# Minibinder design against a DUF3303 domain-containing protein

Target, from the Terrabacteria group: MLLISLANVRTGTDRERIARRVHWSYPPGLKLIAEYWLQTDNPRLISIVEADDIASVMAATSAWDDVFSFNVVPACTAEQGLEIAKKMLS

Starting design, 89 residues: SERARIVAEFLRRRGRSEELIREAGRAVERMSDNNFNILANFMRLAELDPEVARDVELFLEFFARYGYLPYDPANAEEDRRLWEELRRQ

A model of the two together, with the target as the first chain:
Amino acid sequence: MLLISLANVRTGTDRERIARRVHWSYPPGLKLIAEYWLQTDNPRLISIVEADDIASVMAATSAWDDVFSFNVVPACTAEQGLEIAKKMLS
Amino acid sequence: SERARIVAEFLRRRGRSEELIREAGRAVERMSDNNFNILANFMRLAELDPEVARDVELFLEFFARYGYLPYDPANAEEDRRLWEELRRQ
């Protein structure tokens, strides 16, 4: 399942977030497609992942509960969406 | 509570026992806001996707039974094994 995670910073957590990210790896049930660090706080970080199940997603977000709040949404690629749309219009 | 009510409605619709419903309800009260919000989003998707519904149901059974997430780093190998066993059923 393709997901996009939007991570919003919690107040006063900059140093902790950076230090923790240096030593953290995505758990086995998540395949990282892309991760972007933004020049703003809310959201500060966008992650694009393939997830095996909800447990894999929660394992990743639980490591960060004290320093981020998350909005995790399902997504499809533009290619997938256009395929559906073209079928609807034919 | 609202969390327990939402989870009970989902599990009751899935035909699960009142014992599991009570245990899951107690378990989700201990969840972080982040994790419950993720669970709620997946429960909404479950209305449209049977694979998501099964995934959520199995997760709630695990969490009610063990009181922690399947991929806890402190217990990762055993938790992963138990989770994968549950999923195969």
């Amino acid at each position: 399942m393709l997901l996009i995670s939007l991570a919003n910073v919690r107040t006063g957590t900059d140093r902790e977030r950076i230090a923790r990210r240096v030593h953290w790896s995505y758990p086995p049930g998540l395949k990282l497609i892309a991760e972007y660090w933004l020049q703003t706080d809310n959201p500060r970080l966008i992650s694009i992942v393939e997830a095996d199940d909800i447990a894999s997603v929660m394992a990743a977000t639980s490591a960060w509960d004290d320093v981020f709040s998350f909005n995790v949404v399902p997504a499809c690629t533009a290619e997938q969406g256009l395929e559906i749309a073209k079928k609807m219009l034919s | 509570s609202e969390r327990a009510r939402i989870v009970a409605e989902f599990l009751r619709r899935r035909g699960r026992s009142e014992e599991l419903i009570r245990e899951a309800g107690r378990a989700v009260e201990r969840m972080s806001d982040n994790n419950f919000n993720i669970l709620a989003n997946f429960m909404r998707l479950a209305e449209l996707d049977p694979e998501v519904a099964r995934d959520v149901e199995l997760f709630l059974e695990f969490f009610a039974r063990y009181g922690y997430l399947p991929y806890d780093p402190a217990n990762a190998e055993e938790d992963r094994r138990l989770w994968e066993e549950l999923r195969r059923q």

The target site comprised a helical stretch from Ile54 to Ser62, strand residues including Met1, Leu3, Phe68 to Phe70, Val72 and Pro74, and the loop residues Asp53 and Asp65. The binder faced it with helices 3, 4 and 5 and nearby loops. All structures and changes in binding described here were computed, and none was measured.

## Trial 1: N34L

N34L was expected to reduce affinity sharply. The binder's Asn34, in helix 3, had hydrogen-bonded to target Asp65 and the backbone of Phe68 and Phe70. Leucine's side chain cannot form such bonds, which may explain why the complex could not be modelled reliably.

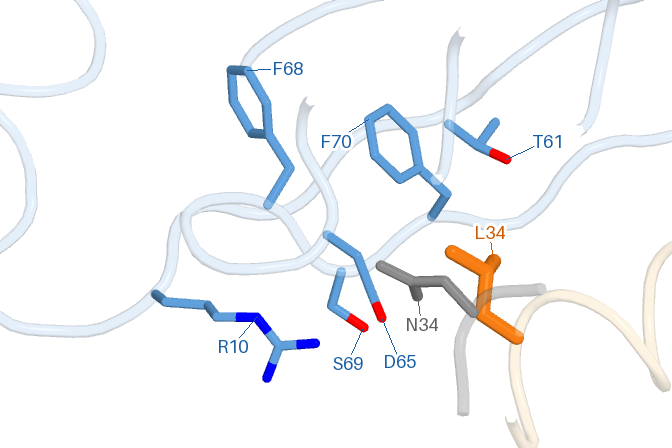
N34L near target Asp65, Phe68 and Phe70, with the old side chain gray, the new one orange and target residues blue. In every panel, a dashed line is a polar contact in that particular model; a bond that most other predictions lack is treated as absent in the text.

## Trial 2: D55L

Affinity was expected to fall with D55L. The binder's Asp55, in helix 4, had hydrogen-bonded to the backbone of target Ile54, despite lying near the like-charged Asp53. Losing that bond may have outweighed any relief from repulsion, though the new binding geometry was uncertain.

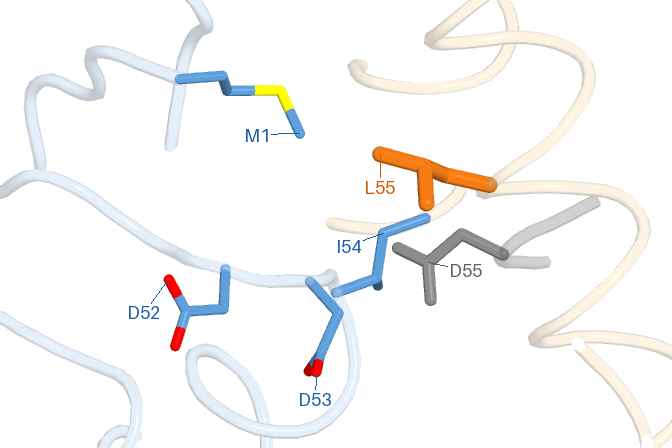
D55L beside target Asp53 and Ile54.

## Trial 3: Y71F

Y71F was expected to leave affinity essentially unchanged. Without its hydroxyl, this binder loop residue still touched target Ala55 but no longer Ser56. Binder Arg80 replaced Arg87 in a salt bridge to target Asp53. The starting design was retained.

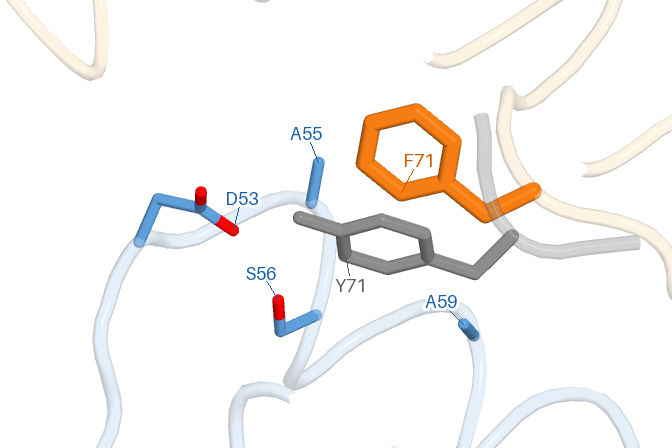
Y71F near target Ala55 and Ser56.

## Trial 4: I38V

I38V was expected to enhance affinity and was carried forward. The smaller helix 3 side chain gave up target Thr61 but still lay against Ile54, Val57, Met58 and Val72, while binder Phe42 gained target Val57. Removing a methyl group may have let the helix settle better on this hydrophobic patch.

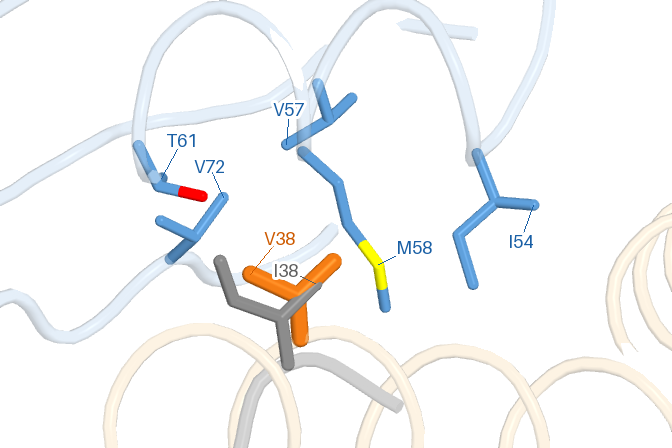
I38V among target Ile54, Val57, Met58, Thr61 and Val72.

## Trial 5: V38G, L45Q, D55L

Together, V38G, L45Q and D55L were expected to reduce affinity greatly. In the binder, Gly38 only grazed the patch valine had covered, Gln45 kept target Pro74 but lost Met1, and Leu55 lacked the backbone bond to target Ile54. Stripping hydrophobic surface probably hurt, although D55L had already been unfavorable alone.

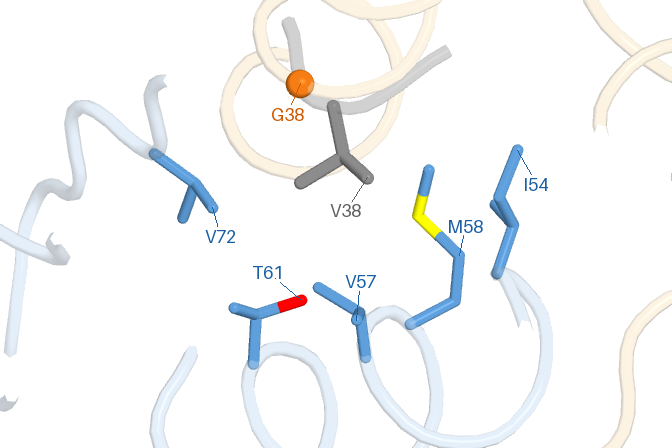
V38G facing target Ile54, Val57, Met58 and Val72.

## Trial 6: M31Q, N37D, L45E

Reduced affinity was expected from M31Q, N37D and L45E. Binder position 31 lost its contact with target Met58, and position 37 its hydrogen bond to the backbone of target Val72. Binder Glu45 still reached target Met1 and Pro74, but put a charge against nonpolar groups. Any of these could have contributed.

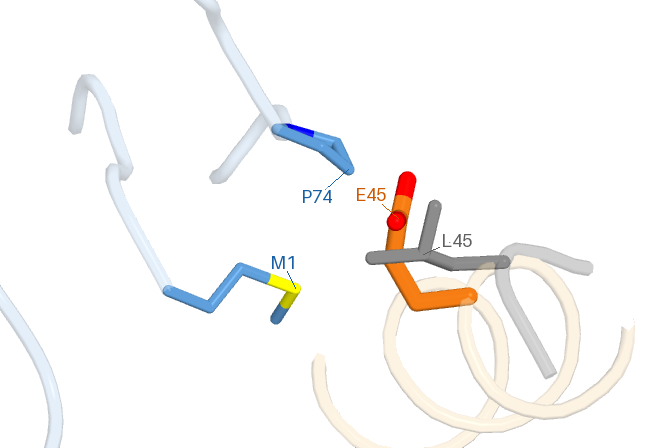
L45E beside target Met1 and Pro74.

## Trial 7: S32E, N35S, R87S

The combination of S32E, N35S and R87S was expected to reduce affinity severely, and gave no dependable model of the complex. Binder Ser32 had hydrogen-bonded to target Asp65, which glutamate would probably repel. Serine might also have been too short to replace binder Asn35's bonds to target Thr61 and Ser62, and could not reproduce binder Arg87's salt bridge to target Asp53.

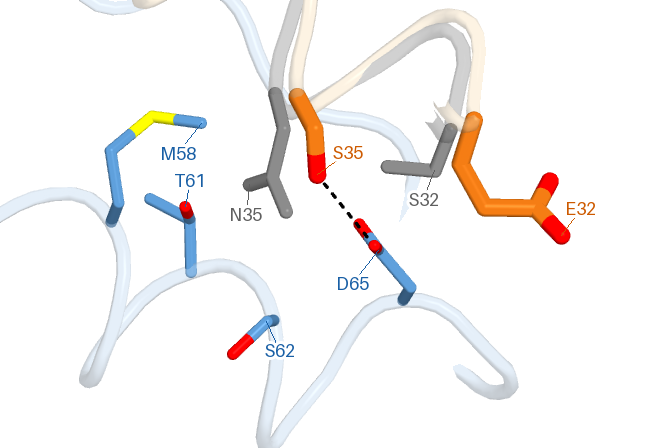
N35S and S32E near target Met58, Thr61, Ser62 and Asp65.

## Trial 8: F59L

Little change in affinity was expected from F59L, and it was not adopted. Leucine in binder helix 4 kept phenylalanine's contacts with target Ile54 and Met58 and added Ala55, suggesting that an aliphatic side chain could replace the ring.

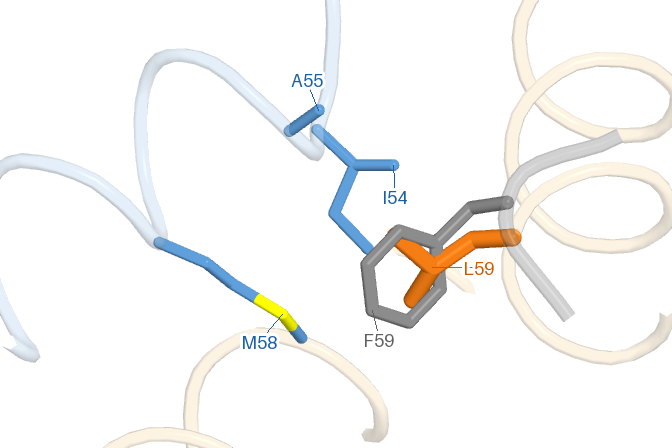
F59L against target Ile54, Ala55 and Met58.

## Trial 9: M31I, S32N, D55N

M31I, S32N and D55N were jointly expected to reduce affinity. Binder Ile31 lost touch with target Met58, but Asn32 preserved the hydrogen bond to target Asp65. Binder Asn55 kept the backbone bond to target Ile54 while shedding its charge. With both bonds intact, the contacts gave no clear explanation.

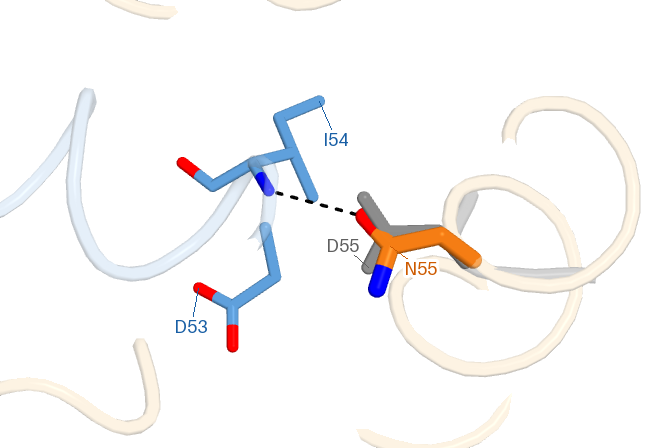
D55N next to target Asp53 and Ile54.

## Trial 10: D55S

With D55S, affinity was expected to drop below that of the best design so far. Serine hardly reached target Asp53 and Ile54, and the backbone hydrogen bond disappeared. Aspartate's reach, and perhaps its strength as an acceptor, seemed to matter more than the nearby negative charge.

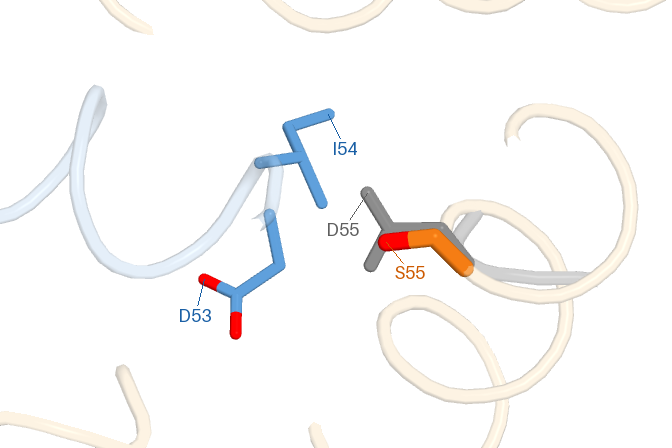
D55S near target Asp53 and Ile54.

## Trial 11: L45V

Enhanced affinity was expected from L45V, which joined I38V in the best design so far. Valine in helix 3 touched target Met1 and Pro74 just as leucine had, while binder Val52 lost target Met1. A compact hydrophobe may have fitted better, but the contacts did not account for the gain.

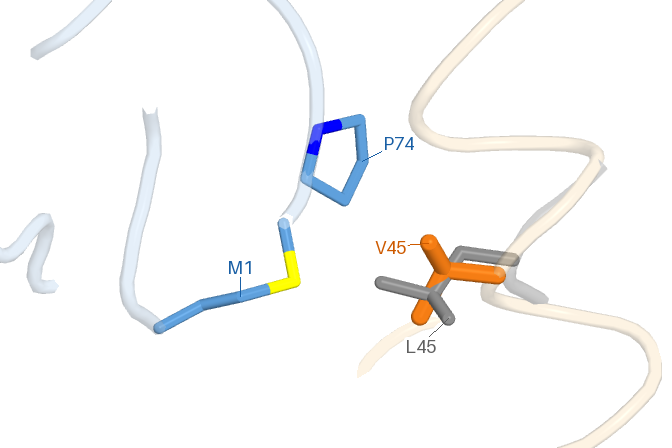
L45V against target Met1 and Pro74.

## Trial 12: L39I

L39I was expected to reduce affinity. This helix 3 residue switched from target Ile54 to Met58, and binder Met31 lost its own contact with that methionine. Branching closer to the backbone may have disturbed the local packing.

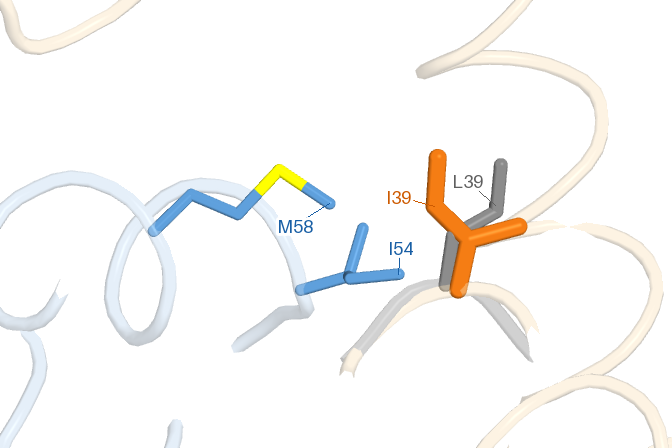
L39I near target Ile54 and Met58.

## Trial 13: N35Q, N41V, F42Y

As a set, N35Q, N41V and F42Y were expected to enhance affinity, and all were kept. In binder helix 3, Gln35 retained target Met58 and the hydrogen bond to Ser62, but lost Thr61. Binder Val41 gave up a backbone bond to target Val72 and stayed against Pro74. Binder Tyr42 added target Asp53 to phenylalanine's contacts with Met1, Leu3, Ile54 and Val57. Better packing may have outweighed the lost bonds, but no single edit could be credited.

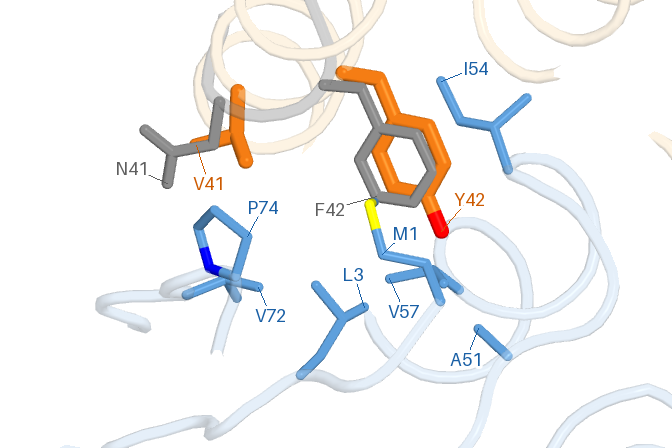
F42Y and N41V among target Met1, Leu3, Ile54, Val57, Val72 and Pro74.

## Trial 14: Y42G

A large reduction in affinity was expected for Y42G. The binder's ring had spanned target Met1, Leu3, Asp53, Ile54 and Val57, whereas glycine merely brushed Ile54. The edit probably left a cavity and may also have loosened helix 3.

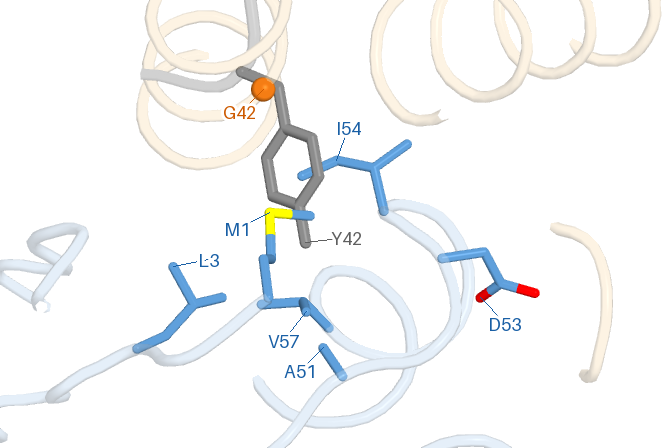
Y42G facing target Met1, Leu3, Asp53, Ile54 and Val57.

## Trial 15: Y71F

Repeated on the best design so far, Y71F was expected to make no real difference to affinity and was set aside. Phenylalanine kept target Ala55 but lost Ser56 and Ala59, suggesting that those contacts and the hydroxyl contributed little.

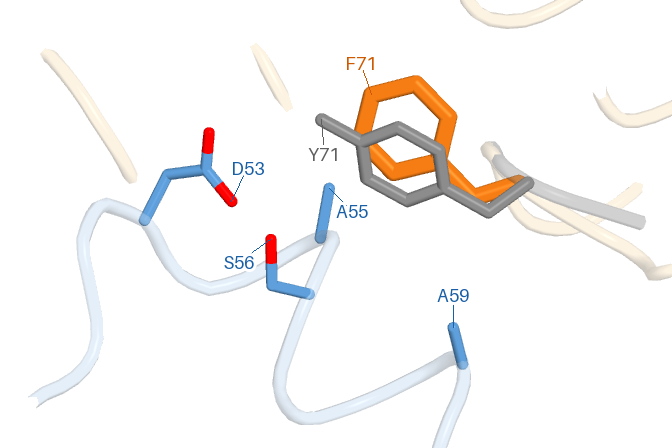
Y71F near target Ala55, Ser56 and Ala59.

## Trial 16: F59P

F59P was expected to reduce affinity substantially. Proline kept target Ile54 but lost Ala55 and Met58. Unlike leucine, it offered little reach and no backbone amide hydrogen, so it probably both uncovered the patch and distorted binder helix 4.

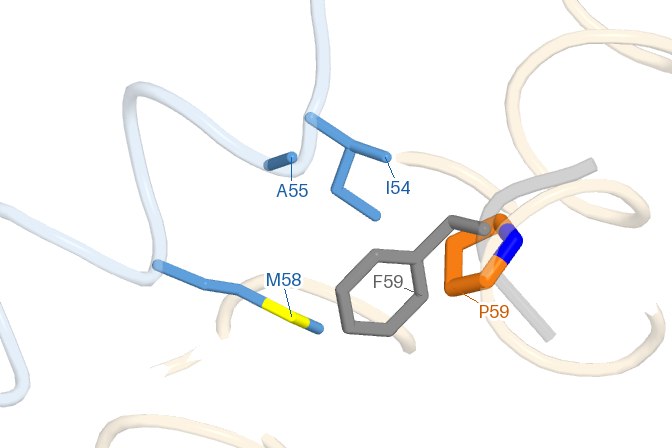
F59P near target Ile54, Ala55 and Met58.

## The final design

The best design overall came from trial 13 and carried N35Q, I38V, N41V, F42Y and L45V. Its interface was modelled with confidence, and it was expected to have much higher affinity than the starting design.

Final sequence: SERARIVAEFLRRRGRSEELIREAGRAVERMSDNQFNVLAVYMRVAELDPEVARDVELFLEFFARYGYLPYDPANAEEDRRLWEELRRQ

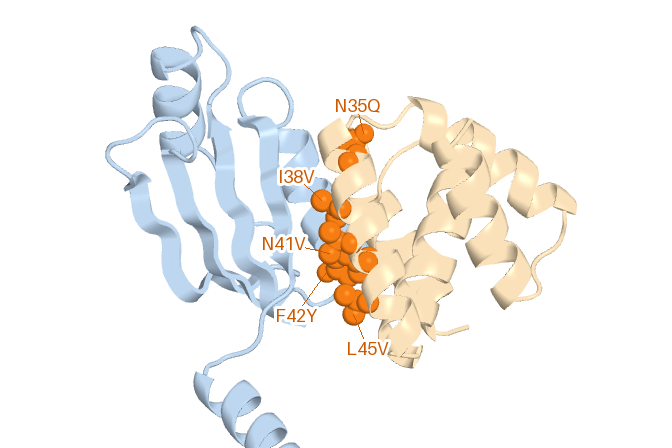
The final complex, with the target pale blue, the binder pale orange and side chains that differ from the start as orange spheres.

## What the target wants from a binder

The predictions favored hydrophobic side chains of well-matched size over target Met1, Leu3, Ile54, Val57, Met58 and Pro74. In the binder, this meant an aromatic ring at 42, valine at 38 and 45, leucine at 39, and phenylalanine or leucine at 59. Gln35 and Val41 were supported only in combination with Tyr42, while position 71 accepted tyrosine or phenylalanine.

They also favored polar anchors around that patch: binder Asn34 bonding to target Asp65 and the strand backbone, and binder Asp55 bonding to the backbone of target Ile54, even with target Asp53 nearby.

The clearest binder changes to avoid were leucine at 34, leucine or serine at 55, isoleucine at 39, glycine at 42 and proline at 59. Glycine at 38, polar residues at 45 and glutamate at 32 also appeared in designs predicted to bind more weakly, but only alongside other edits.